The target is a TatD family hydrolase from Enterobacteriaceae.

Target sequence: IFTWLVTTSPKAFQATSHVLKKHNSVLISPGLDPEIVADRFQELEMLLKLIQNVAVVGEVGLDGSKRYSTSYAMQLRVFSEVVRKCHDVGGRVMSIHSRQAVPDVLATLKAFPSHGIPILHWFTGSVTELRDASSQGCWFSIG

Starting nanobody (VHH), numbered sequentially along the chain: QVQLQESGGGLVQAGGSLRLSCAASGNIQDFARMGWYRQAPGKEREFVAAIFVFDLTKYADSVKGRFTISRDNAKNTVYLQMNSLKPEDTAVYYCASNNLSYWGQGTQVTVSS

This is the structural model for those sequences.
Amino acid sequence: IFTWLVTTSPKAFQATSHVLKKHNSVLISPGLDPEIVADRFQELEMLLKLIQNVAVVGEVGLDGSKRYSTSYAMQLRVFSEVVRKCHDVGGRVMSIHSRQAVPDVLATLKAFPSHGIPILHWFTGSVTELRDASSQGCWFSIG
Amino acid sequence: QVQLQESGGGLVQAGGSLRLSCAASGNIQDFARMGWYRQAPGKEREFVAAIFVFDLTKYADSVKGRFTISRDNAKNTVYLQMNSLKPEDTAVYYCASNNLSYWGQGTQVTVSS
Repeated sequence: IFTWLVTTSPKAFQATSHVLKKHNSVLISPGLDPEIVADRFQELEMLLKLIQNVAVVGEVGLDGSKRYSTSYAMQLRVFSEVVRKCHDVGGRVMSIHSRQAVPDVLATLKAFPSHGIPILHWFTGSVTELRDASSQGCWFSIG
Repeated sequence: QVQLQESGGGLVQAGGSLRLSCAASGNIQDFARMGWYRQAPGKEREFVAAIFVFDLTKYADSVKGRFTISRDNAKNTVYLQMNSLKPEDTAVYYCASNNLSYWGQGTQVTVSS
């Protein structure tokens, strides 16, 4: 049995990994959560390096809600770079935040078809968006 | 630091089956991604199948329903079970490591009609 612990930033990943380095039942993923992209954008290069040697990536993605609307363009750049990196290294399992942004998440994934296994975390999209995501091979997690 | 060795290729009649193995040595993690690729003469190398953490799998459309990827973590070995083989499946099959930096030497699969 594994516990998957997603992290919101590369620095949080490093700190959490240091604390839990001997726990072989915990799988920790580096991410850059769209809710903090505006504050942590400078950590993108670190995230891209970490992706090369990890099995899982997340939390990453897009949040199109009003609360995070001013950072959306930056979120899209970050998410696109992450998905491109996953594609370039042969694919990763990704925990993806998609609140009010499912079409853009799916378009980004489609642009990089070797991205791996996308898991849409806490999916809140429409039935039409659910069908489109499923047809593209997305998995879903519910909380 | 990863060494990969494919085996199990050969000549088989169309409709037949083969099981490929990829023995891995070096620093491989149980939750890492491993994949199979193939290259036919005069064509680019193409994706066939991958196995990820949690035993999640992904297949190329051309092999879905016929090929199954699996692994045995105790043996550090990844398998490709290929059923209902077609002449179009003729290629050199390669396994590849987590970040595509390490590849095996390949194993030839030839499917005769």

All complexes described here are computer models, and the binding outcomes are predicted from them rather than measured.

## Variant 1: R33L

R33L, in CDR1, is predicted to strengthen binding. The arginine lies against target G90 and hydrogen-bonds to its backbone, whereas leucine gives up that bond and covers both G90 and G91. Glycines leave the backbone exposed, and a compact nonpolar side chain probably settles there more easily than a long charged one. Binder V53 and F54 also gain hydrophobic contacts, although N98 and N99 lose hydrogen bonds to target R92 and N53, respectively. This variant becomes the parent.

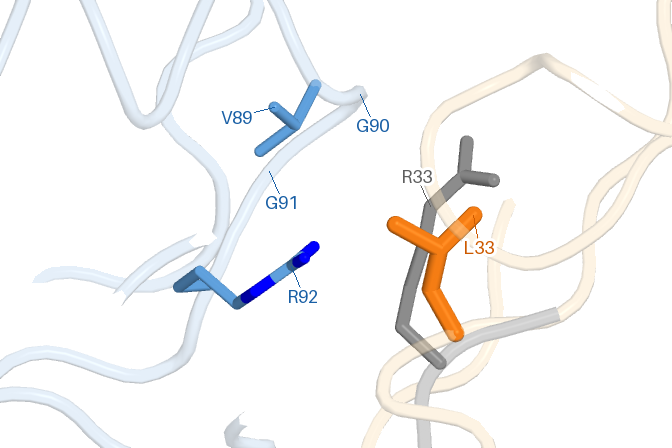
R33L beside target G90 and G91, with the old side chain in gray, the new one in orange and target residues in blue. Here and below, any dashes link polar atoms that lie close in one sampled model; some don't hold up in repeat predictions, and the text doesn't count them.

## Variant 2: L100W

With L100W in CDR3, predicted binding is reduced. Leucine and tryptophan both rest on target G90, so the larger ring finds no new partner. Extra bulk without extra contact may be the problem, but the contacts give no clear cause. The parent keeps L100.

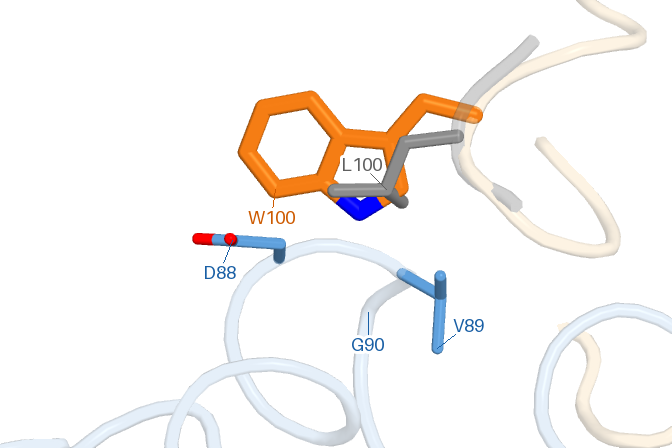
L100W near target D88, V89 and G90.

## Variant 3: L33R and K58G

Pairing the CDR1 reversion L33R with K58G in CDR2 underperforms badly in silico. Arginine recovers its hydrogen bond to target G90, but glycine cannot replace the lysine's bonds to the backbone of target P113 and G116. This is simply the starting sequence with K58G, and it trails the parent by more than the start does, which suggests that losing the lysine has its own cost. Neither mutation is kept.

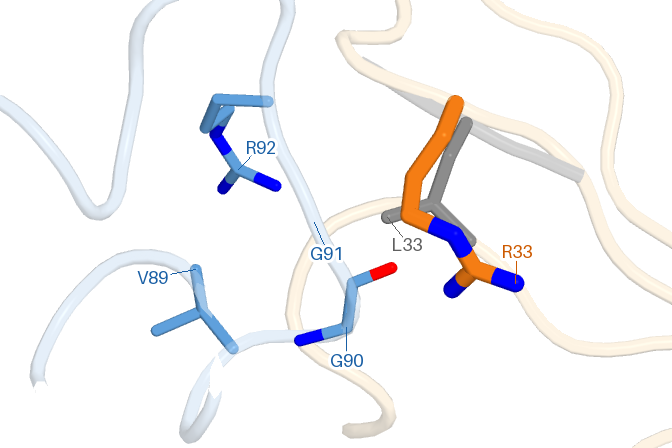
L33R alongside target V89, G90, G91 and R92.

## Variant 4: F52G and K58R

Two CDR2 mutations, F52G and K58R, together come out ahead in the prediction. The phenylalanine spans target G91, R92, V93, G116 and I117, while glycine only grazes V93 and I117, and the binder shifts on the surface. Arginine keeps the lysine's bonds to the P113 and G116 backbone, adds one to target H115, and lies along H115 and I117.

A guanidinium group can donate hydrogen bonds in several directions, which plausibly suits this loop, and removing the ring may let the binder reseat. The two effects cannot be separated, and both mutations pass into the new parent.

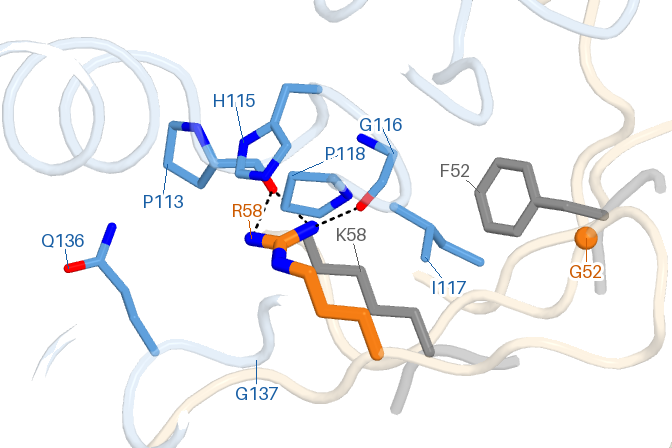
K58R and F52G, with target P113, H115, G116 and I117.

## Variant 5: F31L and A50H

Predicted binding is improved by F31L in CDR1 combined with A50H in CDR2. Position 31 loses its contacts with target F2 and L27, as the leucine finds no stable partner. At position 50, alanine reaches only target I117, whereas histidine extends across S114, G116 and I117. Fuller coverage of the loop that binder R58 holds is an attractive explanation, though neither mutation is tested alone. Both are carried forward in the parent.

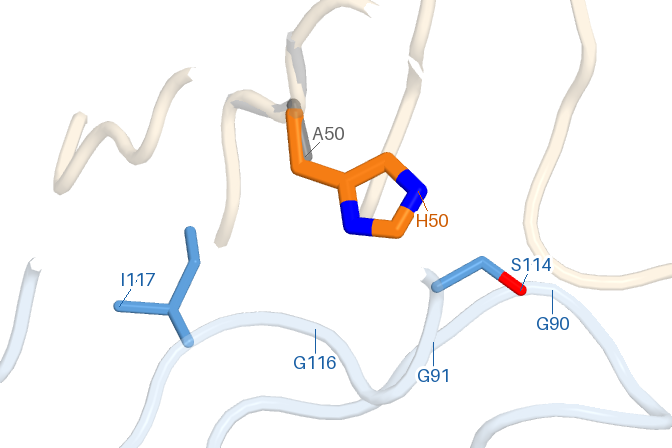
A50H next to target S114, G116 and I117.

## Variant 6: S97L and N99D

The CDR3 pair S97L and N99D is predicted to be deleterious. The serine's faint contact with target V89 and G90 disappears with leucine, and aspartate only brushes target Q52 and V89, adding a charge with no evident partner. Elsewhere, binder L31 and H50 gain contacts, while framework Y37 leaves target S114. These peripheral changes do not point to a single cause, and the parent stands.

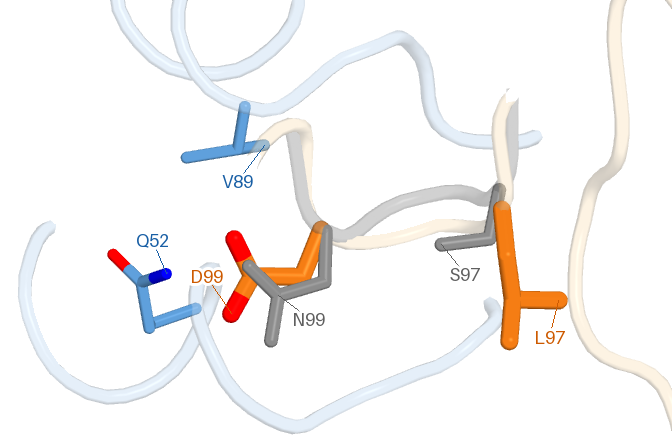
N99D and S97L, with target Q52 and V89.

## Variant 7: L56W and R58Q

L56W with R58Q, both in CDR2, is predicted to weaken binding severely. In the parent, L56 sits on a hydrophobic patch formed by target I117, I119 and W139, while R58 bonds to P113, H115 and G116. The variant adopts a different pose, with tryptophan against target G91 and I117 and glutamine bonded to the G90 backbone. Crowding by the indole, the loss of the arginine, or both could displace the binder. Both mutations are dropped.

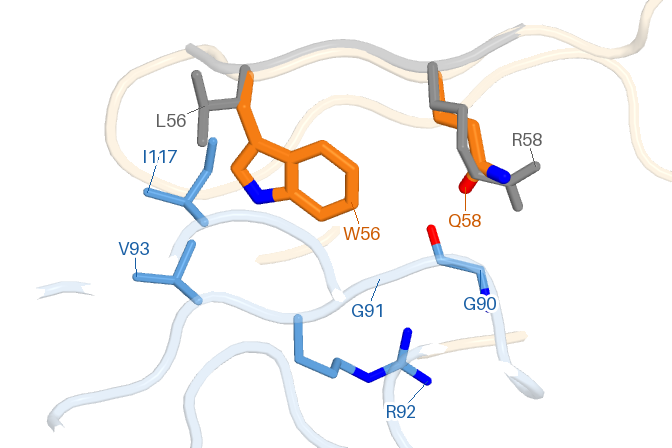
R58Q and L56W near target G90, G91 and I117, with the old binder superposed on the new pose.

## Variant 8: R58K and N99T

R58K in CDR2 and N99T in CDR3 fall far behind the parent in the prediction. Lysine still bonds to target H115 and the G116 backbone, but misses P113 and no longer lies along H115. Position 99 stays marginal, trading a light touch on target V89 for one on R92. Binder Y37, F47 and F54 also lose contacts. Positive charge alone may not substitute for arginine's shape, although the threonine could share the blame. The parent is retained.

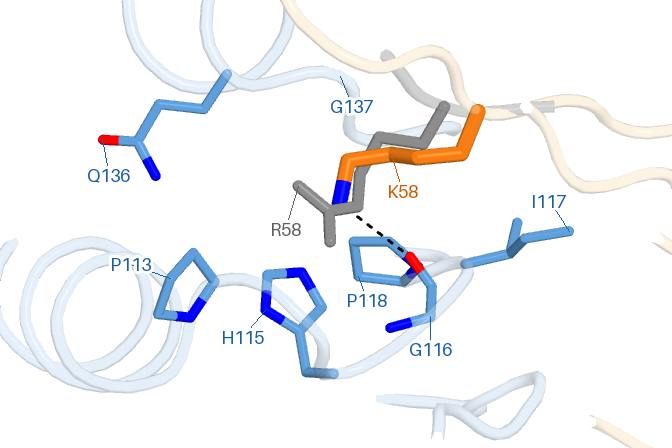
R58K at target P113, H115, G116 and G137.

## Variant 9: I51F and L100I

Combining I51F in CDR2 with L100I in CDR3 proves strongly deleterious in silico. I51 hardly reaches target I117, and phenylalanine makes no lasting contact. Isoleucine at 100 loses the leucine's hold on target V89 and G90, perhaps because it branches closer to the backbone. Binder L33, Y37 and F47 lose contacts too, so the disturbance extends well beyond the mutated sites. Neither change is adopted.

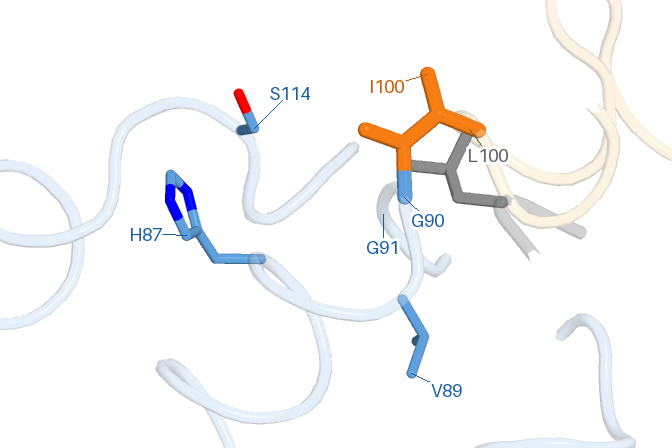
L100I near target V89 and G90, with the old binder overlaid on the new pose.

## Variant 10: N98D

On its own, the CDR3 mutation N98D underperforms in silico. The hydrogen bond from this residue's backbone to target R92 survives, but the asparagine's close contact with R92 is lost. One might expect aspartate to form a salt bridge with that arginine, yet none appears, so the charge may pay a desolvation cost for little return. Binder Y37 and F47 also slip off target S114. N98 stays.

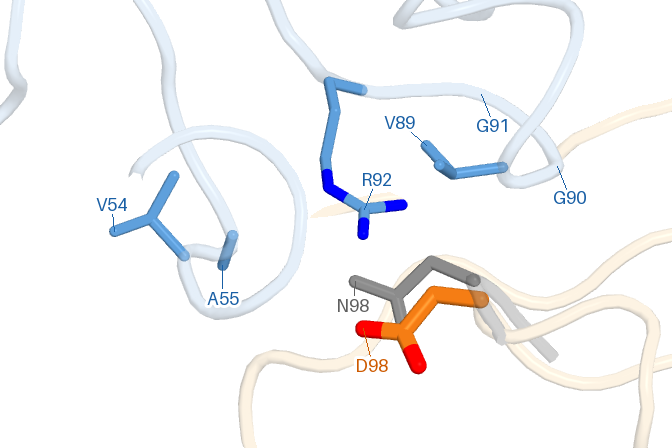
N98D with target R92 and nearby A55, G90 and G91.

## Variant 11: L33S

Predicted binding drops sharply with L33S in CDR1. Leucine covers target G91 and R92, whereas serine scarcely reaches G91, and binder Y37 and F47 again lose target S114. Taken with the first variant, this single change suggests that position 33 needs enough nonpolar bulk to fill the space, with serine too small and arginine too long and polar. The parent keeps its leucine.

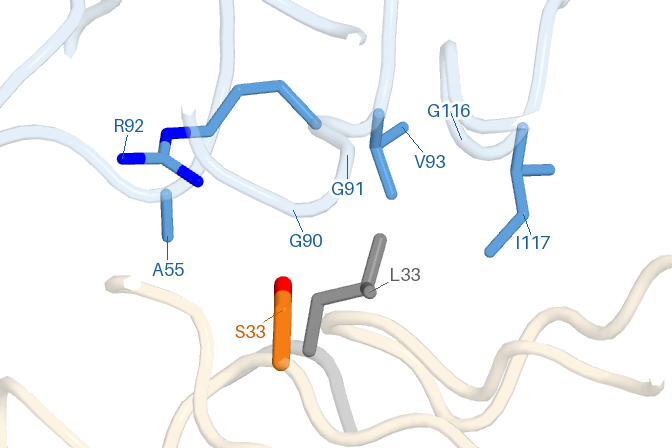
L33S facing target G90, G91 and R92.

## Variant 12: G52H and R58G

In CDR2, G52H plus R58G is predicted to weaken binding greatly. Histidine hydrogen-bonds to the backbone of target A55 and G91, far more than the glycine offers, but it does so in a different pose. Position 58 loses its whole network with target P113, H115, G116 and G137. New hydrogen bonds evidently need not compensate for a lost anchor, and renewed bulk at 52 may itself help move the binder. The variant is discarded.

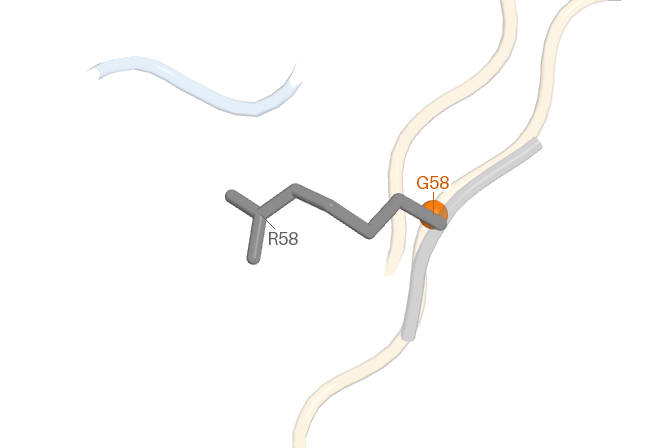
R58G with the old binder superposed on the new pose, where no target residue is near enough to be drawn.

## Variant 13: L33R and R58K

Restoring two starting residues, through L33R in CDR1 and R58K in CDR2, comes out far behind in the prediction. The leucine on target G91 and R92 and the arginine on the P113–G116 loop are replaced together, and the model cannot place the binder reliably. There are therefore no new contacts to interpret, though the result agrees with the earlier preferences at both positions. The parent is unchanged.

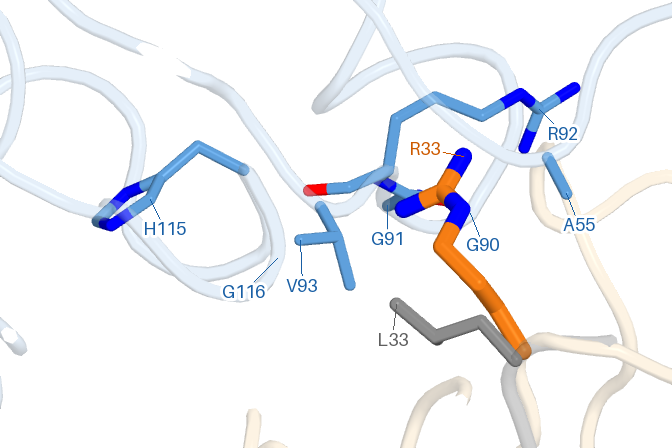
L33R near target G90, G91 and R92, with the variant overlaid on the earlier design's pose.

## Variant 14: A32L and L100F

Predicted binding is reduced when A32L in CDR1 accompanies L100F in CDR3. Both side chains touch more of the target: leucine adds N53 and V54 to the alanine's A55, and phenylalanine adds D88 to V89 and G90. However, binder N98 loses its backbone bond to target R92, and Y37 and F47 leave S114. The larger residues may gain locally while easing the binder out of its seat. Neither is kept.

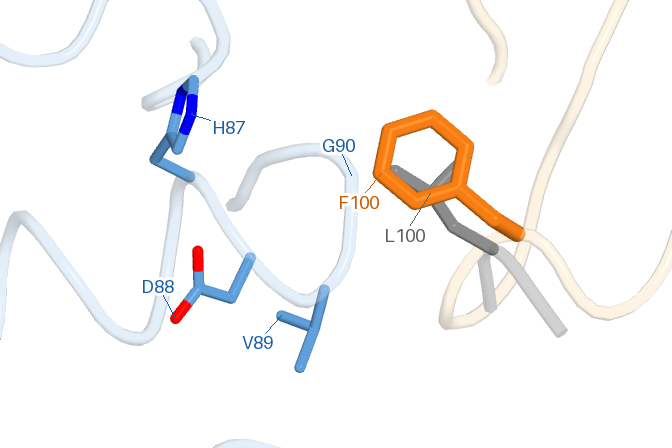
L100F against target D88, V89 and G90.

## Variant 15: R58H and N98Y

The variant with R58H in CDR2 and N98Y in CDR3 underperforms by a wide margin in silico. Histidine keeps the bond to the target G116 backbone and nestles against I117, P118 and G137, but loses the bonds to P113 and H115, probably for lack of reach. Tyrosine remains against target R92 without the backbone hydrogen bond. Either loss could matter, and the parent retains R58 and N98.

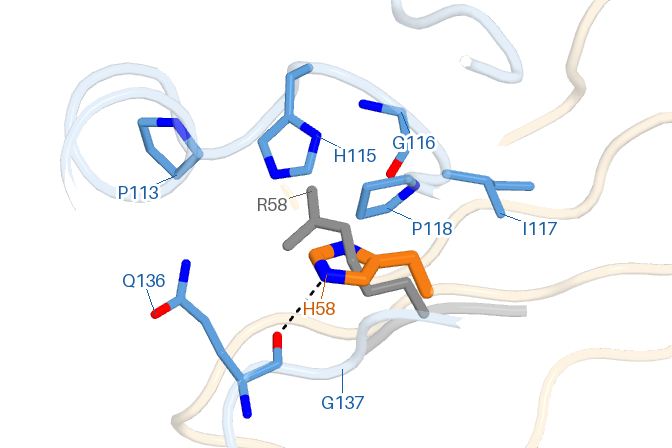
R58H among target P113, H115, G116, I117, P118 and G137.

## Variant 16: L56F and S97Q

L56F in CDR2 with S97Q in CDR3 is predicted to weaken binding. Phenylalanine meets the same target residues as leucine, I117, I119 and W139, while glutamine loses the serine's slight contact with V89 and G90. Binder Y37 leaves target S114, although L31, H50 and R58 gain contacts. The reason for the decline is not clear from these changes, and both mutations are left out.

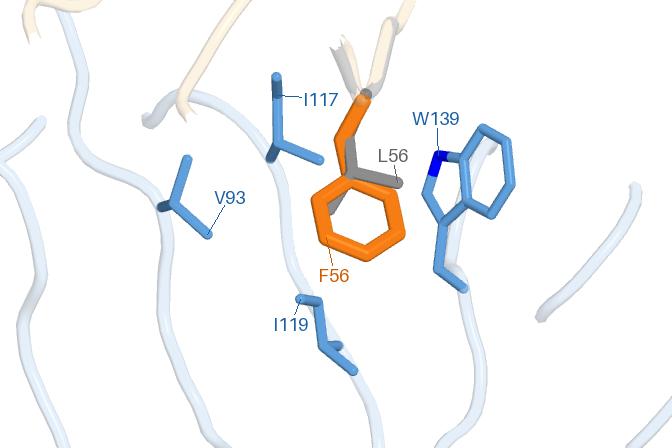
L56F at target V93, I117, I119 and W139.

## The final design

The best design overall is variant 5, which carries F31L, R33L, A50H, F52G and K58R. Its predicted binding is much better than that of the starting nanobody, and its interface is modeled with confidence.

Final sequence: QVQLQESGGGLVQAGGSLRLSCAASGNIQDLALMGWYRQAPGKEREFVAHIGVFDLTRYADSVKGRFTISRDNAKNTVYLQMNSLKPEDTAVYYCASNNLSYWGQGTQVTVSS

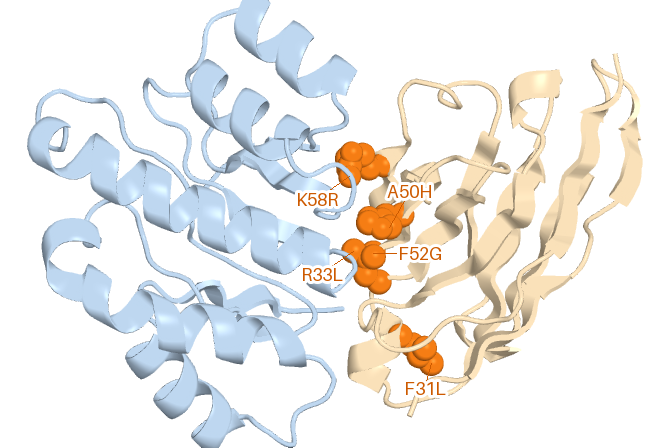
The whole final complex, with the target in pale blue, the binder in pale orange and side chains that differ from the start as orange spheres.

## What this target wants

The predictions favor a binder that holds two target loops, around G90–G91 and P113–G116, and covers the hydrophobic strands beside them. At the first loop, they favor medium-sized nonpolar side chains: binder L33 against G91 and R92, and L100 against V89 and G90. Nearby, neutral N98 is preferred to aspartate at target R92.

At the second loop, they favor arginine at binder position 58, with the reach to bond to P113, H115 and G116. Every variant that replaces it falls far behind, although each carries a second mutation. Binder H50 and framework Y37 and F47 cover the same loop, and Y37 loses its contact in many of the variants predicted to be weaker.

On the strands, binder L56 meets I117, I119 and W139, while V53 and F54, never mutated here, cover L27, V93 and W4. Glycine at 52 is favored in the company of R58.

The predictions argue against a small polar or long charged residue at 33, aromatics at 56 or 100, and larger side chains at 97, though the evidence at 56 and 97 comes only from paired mutations. Added bulk or hydrogen bonds are not favored when they come at the expense of the hold on the two loops.